Interviewer: What chemical problem does this site pose?

Designer: The target is UPF0235 protein E6H02_09830, from the Terrabacteria group. Its site mixes nonpolar side chains with acidic and basic ones, so a binder must cover greasy surface while accommodating both kinds of charge. All structures and outcomes here are computed predictions, not measurements.

Interviewer: The target sequence is: MKLLTGRMRVSVHVTPRARRAGIDRVEHNRFRVAVTAPPREGLANKAVVELLAEYFHVPRSRVRIIRGQAGRRKIVEISE

The starting antibody Fv is: VH: QVQLQQSGAEVMKPGASVKISCKGTGYFSLFLPMEWVKQRPGHGLERIGEILLAFGRTNYNEKFRGKATFTADKSSKTAYMQLSSLTSEDSAVYYCARNGLGLIALGYWGQGTSVTVSS VL: DVLMTQTPLSLPVSLGDQASISCRSSQSLLGFFGKDLLEWYLQKPGQSPKLLIYKASNRASGVPDRFSGSGSGTDFTLKISRVEAEDLGVYYCFQSKTDPSTFGGGTKLEIK

Here is the predicted structure of the unmutated complex.
């Protein structure tokens, strides 16, 4: 995956408390993300950010949830 | 770009304990488990268990219960495995391997650590 | 424990031949997100194992397209369309669906 314009937005469906963590790309800009973290105190969100940072090969500071912080469906921005 | 670097070879006496390390570098997430794998000379691969560095949560193959103990240091992104009460059956190469993101169990492998138990 | 049975144990080939390795599991590996949690690894002489195939049929980054994985449920196959010298080593299948995760016994690919 490469950033085309230095910034991209993806939709993410999150499964917290999964037996295994992982990322599955469903479409170009749409992902399913499983995390082992519980859906509380931002733990699931932190895991999502870290997994996507590794996926896109960017520092975690370049990955930001811009919508859906409290929900399972999120919009996440990745910047250069 | 995840890379795993293991500690060096160990020569040990029977009955001793040994602790080997596996350090993650690159864009290394703490939220994917680190696995440990044993390979005795002339044998195949055998999974020992895993540790999730973010929480210190461990899961062991029951065969290795009491033999292997996993710990981690989150700040240095390092996993450790201690083998206790060493016997000749513990002489092997030990690998760490980190889960990969695409539902991959053993996506990234360390170079292996040889442990030799001799009298 | 899920038993992973590989055949053959040893597979002598000539360079350029097609090679085929079978892996059968004692239980279905269909799991997370509806994907078979079956992987193939190659351990070249003197090296760490390396991932070739994940989710039964997906090639890992950098793996040549002469490697292909197929199968589902309990019956899986790894094929190499034209064996090259760098393909020599021991091939392992691995399941991560059911704890404890288990390897197959290995298949040694060697030149006749």
């Amino acid at each position: 995956m490469k950033l085309l314009t230095g910034r991209m937005r993806v939709s993410v469906h999150v499964t917290p408390r999964a037996r295994r963590a992982g990322i599955d790309r469903v479409e170009h800009n749409r992902f399913r993300v499983a995390v082992t973290a519980p859906p509380r105190e931002g733990l699931a969100n932190k895991a999502v950010v870290e997994l996507l940072a590794e996926y896109f090969h960017v520092p975690r500071s370049r990955v930001r949830i811009i919508r859906g912080q409290a929900g399972r469906r999120k919009i996440v921005e990745i910047s250069e | 770009q995840v890379q795993l670097q293991q500690s060096g070879a160990e020569v040990m006496k029977p009955g001793a304990s040994v602790k080997i390390s596996c350090k993650g570098t690159g864009y290394f997430s703490l939220f994917l488990p680190m696995e440990w794998v044993k390979q005795r000379p002339g044998h195949g691969l055998e999974r020992i268990g895993e540790i999730l560095l973010a929480f210190g949560r461990t899961n062991y193959n029951e065969k290795f219960r009491g033999k292997a103990t996993f710990t981690a240091d989150k700040s240095s992104k390092t996993a450790y495995m201690q083998l206790s009460s060493l016997t000749s059956e513990d002489s092997a190469v030990y690998y760490c391997a980190r889960n990969g993101l695409g539902l991959i169990a053993l996506g990234y492998w360390g170079q292996g650590t040889s442990v030799t138990v001799s009298s | 424990d899920v038993l992973m049975t590989q055949t053959p144990l040893s597979l002598p080939v000539s360079l350029g031949d097609q090679a085929s390795i079978s892996c059968r599991s004692s239980q279905s590996l269909l799991g997370f997100f509806g994907k078979d949690l079956l992987e193939w690894y190659l351990q070249k002489p003197g090296q760490s194992p390396k991932l070739l195939i994940y989710k039964a049929s997906n090639r890992a980054s950098g793996v040549p397209d002469r490697f292909s994985g197929s199968g589902s449920g309990t019956d899986f196959t790894l094929k190499i369309s034209r064996v090259e010298a760098e393909d020599l080593g021991v091939y392992y299948c691995f399941q991560s669906k059911t704890d404890p995760s288990t390897f197959g016994g290995g298949t040694k690919l060697e030149i006749k």

Numbering runs sequentially along each chain. Binder residues carry VH or VL, bare residues are the target's, and the parent is the best design so far.

Take VH Y27L + VH S29M in CDR-H1. The tyrosine rests on H57, V58 and P59, and the serine's backbone hydrogen-bonds to E54. Is affinity gained or lost?

Designer: Much is predicted to be lost, so the parent stays. The variant has no reliable placement, and neither swap can be singled out.

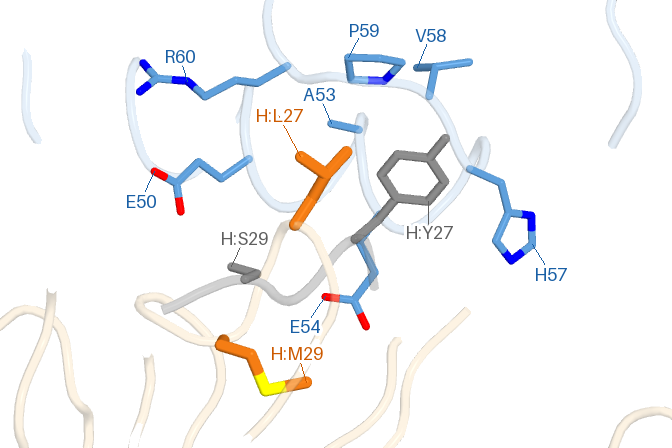
VH Y27L + VH S29M overlaid on the parent's pose near E54, H57, V58 and P59, with old side chains gray, new ones orange and target residues blue. Dashes in these pictures mark polar contacts in a single prediction; only those that persist from model to model count as bonds in the text.

Interviewer: In VH F28G + VL S96G, the phenylalanine grazes E54 and the CDR-L3 serine hydrogen-bonds to R20. Is the complex more or less stable?

Designer: Less stable, as modelled, with an uncertain pose. Glycine removes the serine hydroxyl and may loosen both loops.

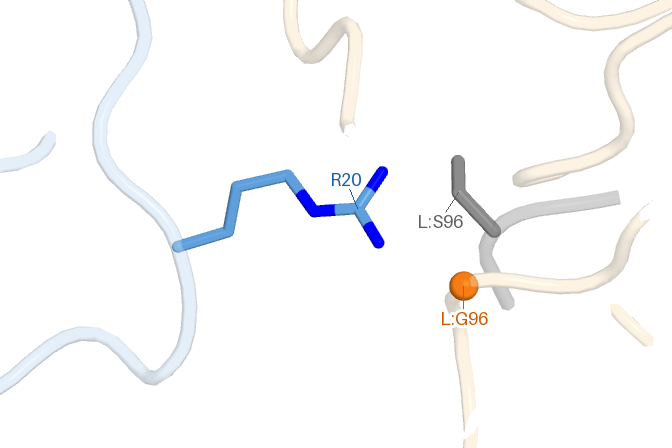
VL S96G beside target R20.

Interviewer: VH F28Y + VH R98N changes that phenylalanine and a CDR-H3 arginine salt-bridged to E54. Is binding unaffected?

Designer: No, predicted binding drops sharply. The new contacts are unclear, but neutral asparagine cannot form that salt bridge, a plausible cause.

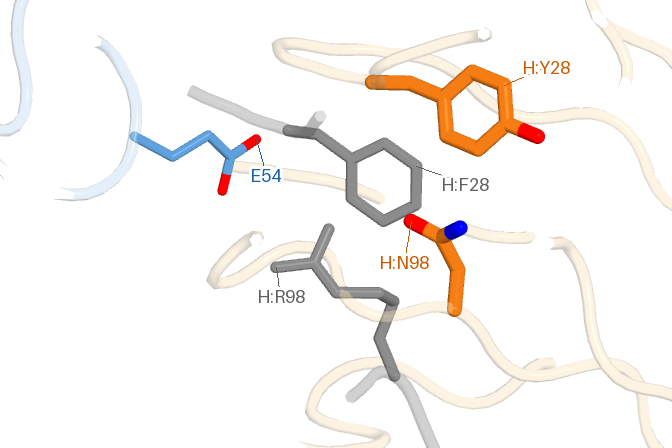
VH F28Y + VH R98N near target E54.

Interviewer: Consider VH L32K + VH L101Y. The first leucine touches A21 and L51. The second, in CDR-H3, pairs backbones with I23 and nestles among I23, L51, E54 and Y55. Would this beat the parent?

Designer: Probably not; it is predicted to fall far short, without a clear binding mode. A charge and a bulky ring may both fit poorly around nonpolar L51.

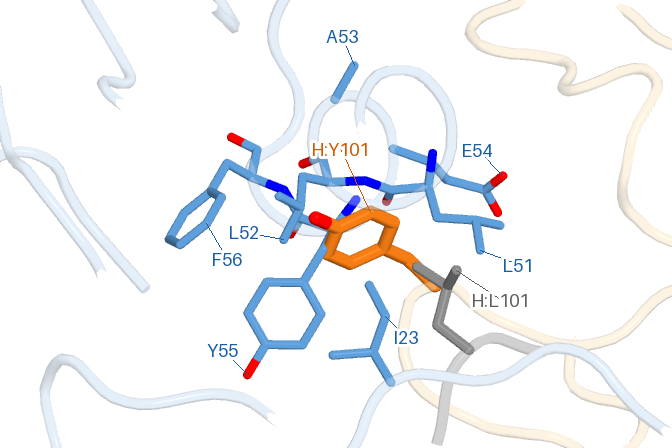
VH L101Y overlaid on the parent's pose near I23, L51, E54 and Y55.

Interviewer: VH L101V + VL K97A changes the same CDR-H3 leucine and a CDR-L3 lysine with no lasting contact. What do you anticipate?

Designer: A large predicted improvement, and both swaps enter the parent. Valine keeps the backbone bond and the same neighbours, alanine brushes R19, and VH L103 now lies against G22 and D24. The smaller valine may seat the loop better, while removing lysine may ease repulsion near R19. Either could be responsible.

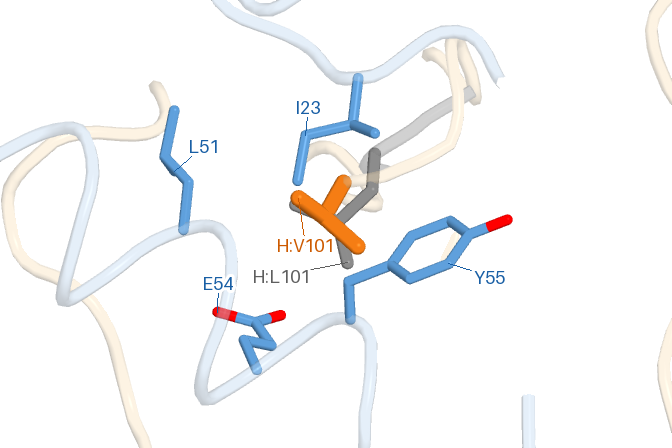
VH L101V among target I23, L51, E54 and Y55.

Interviewer: In this parent, VL F32 in CDR-L1 contacts R20 and A34, and VL D99 in CDR-L3 forms a salt bridge with R19. Does VL F32W + VL D99A gain or lose affinity?

Designer: It loses heavily in the prediction. Tryptophan touches T15 and A34, the salt bridge disappears, and VH L103 leaves G22. The larger ring or the missing charge could explain it.

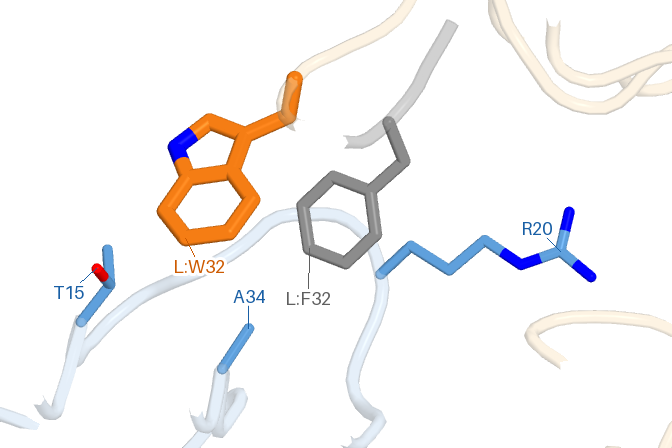
VL F32W with target T15, R20 and A34.

Interviewer: VH L103I + VL L37I replaces the leucine on G22 and D24, and a CDR-L1 leucine skimming R20. What happens to the complex's stability?

Designer: It is computed to fall steeply. Neither isoleucine holds a contact, and although VL K35 moves away from the like-charged R32, that is evidently not enough. Branching next to the backbone may spoil the fit.

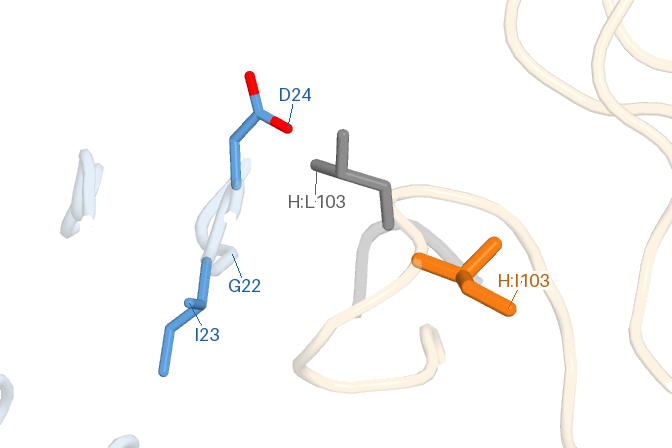
VH L103I beside target G22, I23 and D24.

Interviewer: VH M34I + VH V101F changes a CDR-H1 methionine without steady contacts and the valine against I23 and L51. Does binding stay the same?

Designer: No, a large drop is predicted, with no dependable pose. As with tyrosine, a ring may be too big for VH position 101.

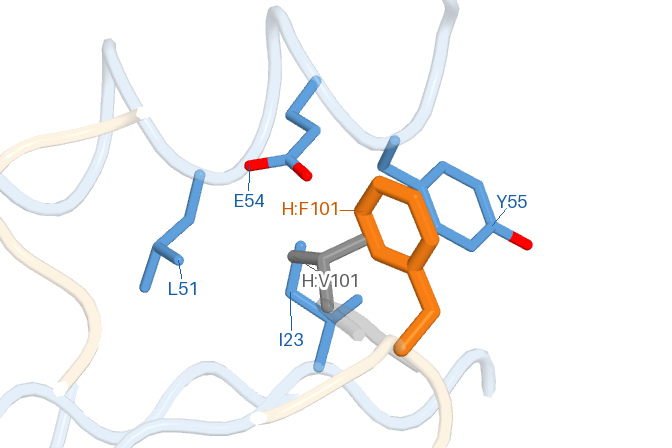
VH V101F with target I23, L51, E54 and Y55.

Interviewer: VH R57Q + VH V101Q changes that valine and a CDR-H2 arginine lightly touching T36. Would it outdo the parent?

Designer: Probably not; expected binding is far weaker and the geometry unresolved. Glutamine may bring a polar amide into a largely nonpolar spot.

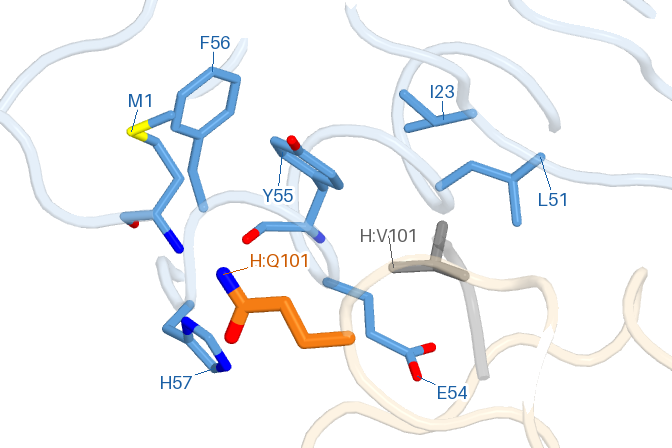
VH V101Q overlaid on the parent's pose near I23, L51, E54 and Y55.

Interviewer: What about VH L103M + VL D99W, replacing the leucine on G22 and D24 and the aspartate paired with R19?

Designer: A steep predicted decline, with no trustworthy placement. Trading a small acid for a large ring near R19 may be costly, though this pair cannot isolate that.

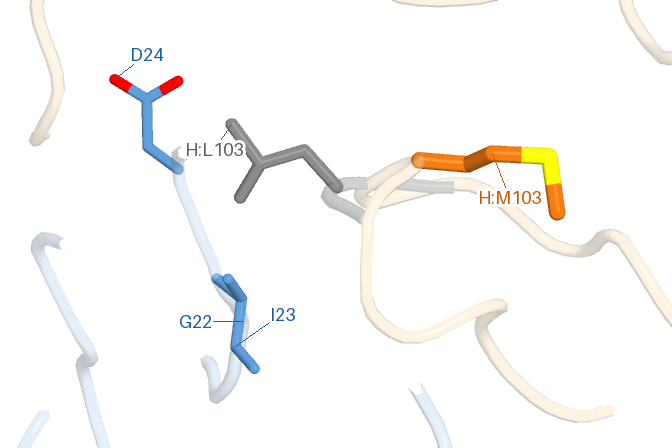
VH L103M near target G22, I23 and D24.

Interviewer: VH Y27L + VL A97I changes the tyrosine on H57, V58 and P59 and the alanine brushing R19. Does affinity rise or fall?

Designer: Neither; predicted affinity is about conserved, and the parent stays. Leucine keeps H57 and V58, and isoleucine's backbone hydrogen-bonds to R19, while VL D99 loses its salt bridge. These changes may offset each other. This also casts suspicion on VH S29M in the first design, though the parent differs.

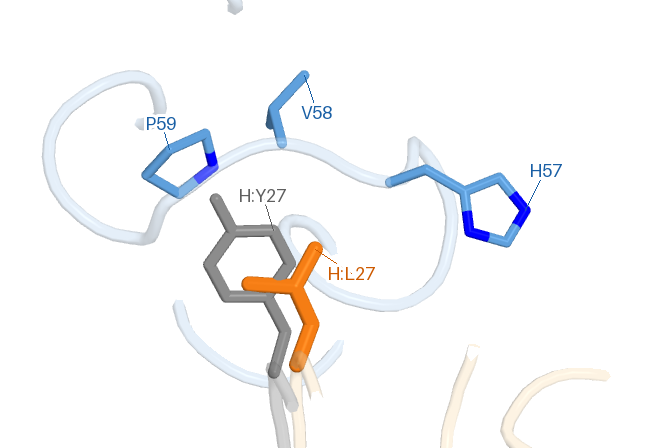
VH Y27L beside target H57, V58 and P59.

Interviewer: In the parent, VH S29 hydrogen-bonds to E50 and VL D99 pairs with R19. Is the complex more or less stable with VH S29G + VL D99N?

Designer: Far less stable, by prediction. The new residues only graze those partners, and the binder shifts. Losing two polar links together probably lets it slip.

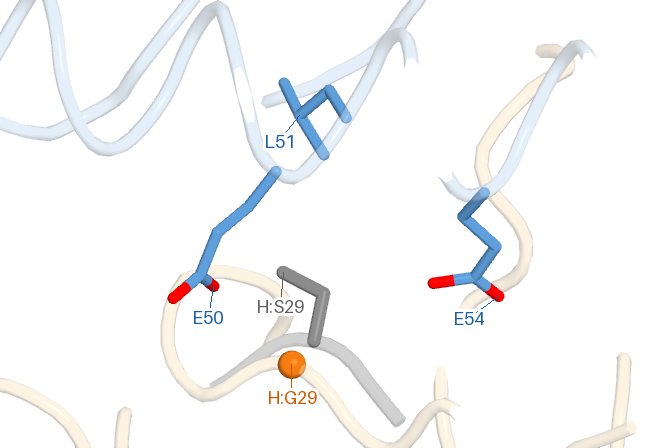
VH S29G near target E50, L51 and E54.

Interviewer: Does VH Y27L + VH R98H, changing the tyrosine along H57 to P59 and the arginine paired with E54, leave binding unaffected?

Designer: No, modelled binding falls greatly, and the pose is uncertain. Since VH Y27L is tolerated in another pairing, the likelier cause is histidine, shorter than arginine and mostly neutral.

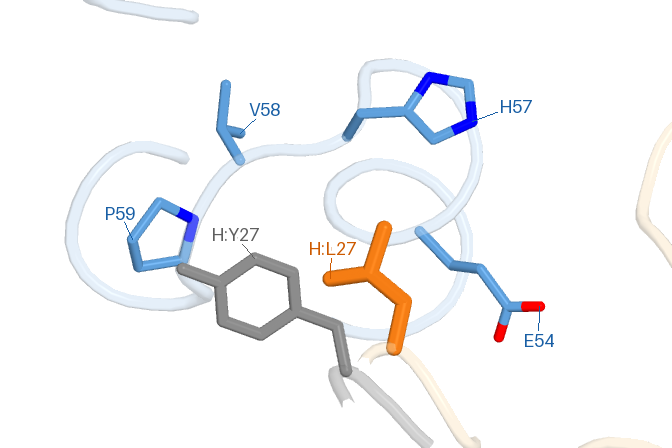
VH Y27L overlaid on the parent's pose near E54, H57, V58 and P59.

Interviewer: VH L32R + VL F33D replaces the leucine on A21 and L51 and a CDR-L1 ring across D24, R32 and A34. Would it beat the parent?

Designer: Probably not; it is predicted to trail badly, with no settled pose. Both swaps put charge where nonpolar side chains pack, and the aspartate might also repel D24.

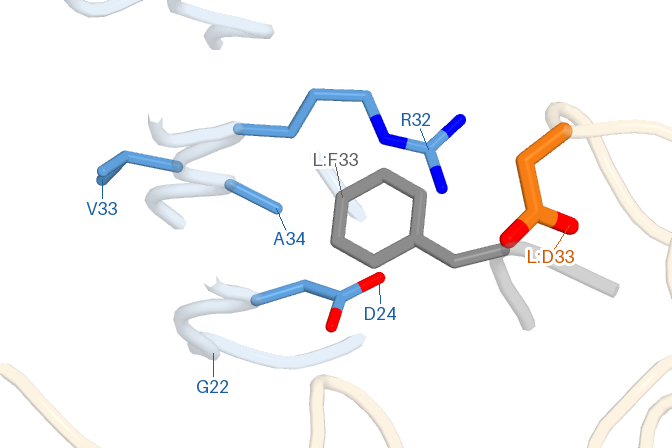
VL F33D with target D24, R32 and A34.

Interviewer: What do you expect from VH L32V + VH Y108R, changing that leucine and a CDR-H3 tyrosine just reaching E54?

Designer: A decline in predicted binding. Valine scarcely reaches A21 and L51, and arginine finds no steady partner. VH position 32 may need length as well as nonpolar character.

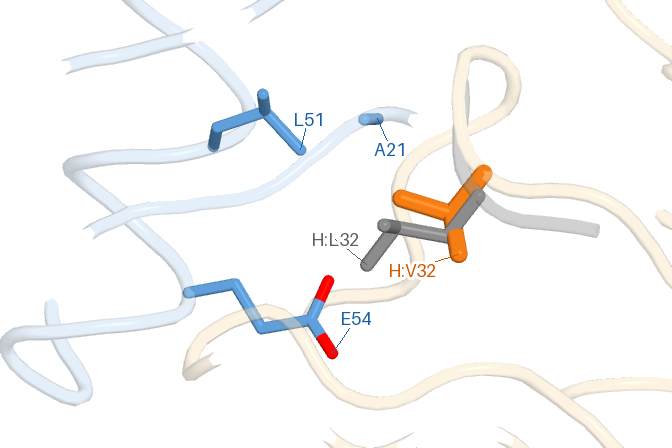
VH L32V near target A21, L51 and E54.

Interviewer: VH R57N + VH L103M changes the arginine grazing T36 and the leucine on G22 and D24. Is affinity gained or lost?

Designer: Neither; computed affinity is roughly level, so the parent stays. Asparagine makes no lasting contact, and methionine keeps D24. Its flexible chain seems an adequate substitute, which points toward VL D99W as the trouble in the earlier pairing.

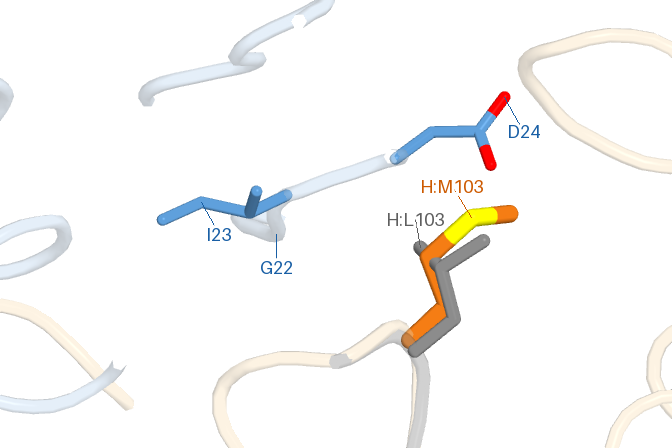
VH L103M alongside target G22, I23 and D24.

Interviewer: In the parent, VH F28 has no steady contact and VH F55, in CDR-H2, sits on A37. Does VH F28T + VH F55L make the complex more or less stable?

Designer: More stable, as predicted, and both swaps are kept. Threonine brushes E50 and leucine meets L43, while VH Y27 lets go of V58. Leucine may fit well against the helix, but the credit cannot be divided.

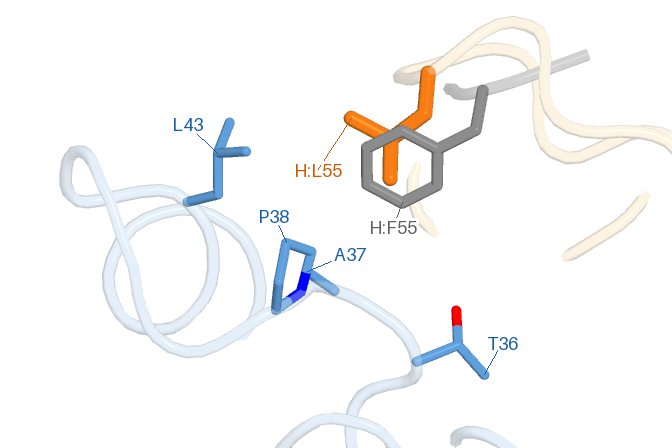
VH F55L with target T36, A37, P38 and L43.

Interviewer: Which design comes out best overall?

Designer: The one carrying VH F28T + VH F55L + VH L101V + VL K97A. It is predicted to bind far better than the start, with moderate confidence in its interface.

Its sequence is: VH: QVQLQQSGAEVMKPGASVKISCKGTGYTSLFLPMEWVKQRPGHGLERIGEILLALGRTNYNEKFRGKATFTADKSSKTAYMQLSSLTSEDSAVYYCARNGVGLIALGYWGQGTSVTVSS VL: DVLMTQTPLSLPVSLGDQASISCRSSQSLLGFFGKDLLEWYLQKPGQSPKLLIYKASNRASGVPDRFSGSGSGTDFTLKISRVEAEDLGVYYCFQSATDPSTFGGGTKLEIK

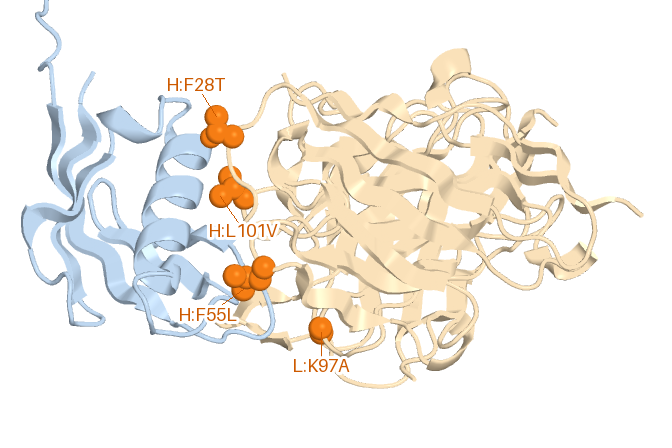
The final complex, with the target pale blue, the binder pale orange and side chains that differ from the start as orange spheres.

Interviewer: So what does this target want from a binder?

Designer: The predictions favor a compact nonpolar centre: valine at VH 101, its backbone bonded to I23, and leucine at VH 32 reaching A21 and L51. Leucine or methionine suits VH 103, and leucine at VH 55 meets L43. Phenylalanines at VH 31, VL 32 and VL 33 cover the surrounding surface.

Among polar contacts, they favor VH R98 opposite E54, and serines at VH 29 and VL 96 for E50 and R20. VL K55 pairs with D24 and VL D99 with R19, though one design holds level without the latter bridge.

Because the swaps come in pairs, each preference is an inference. With that caution, the predictions argue against rings or polar side chains at VH 101, charge at VH 32 or VL 33, isoleucine at VH 103, and removing the charges at VH 98 or VL 99.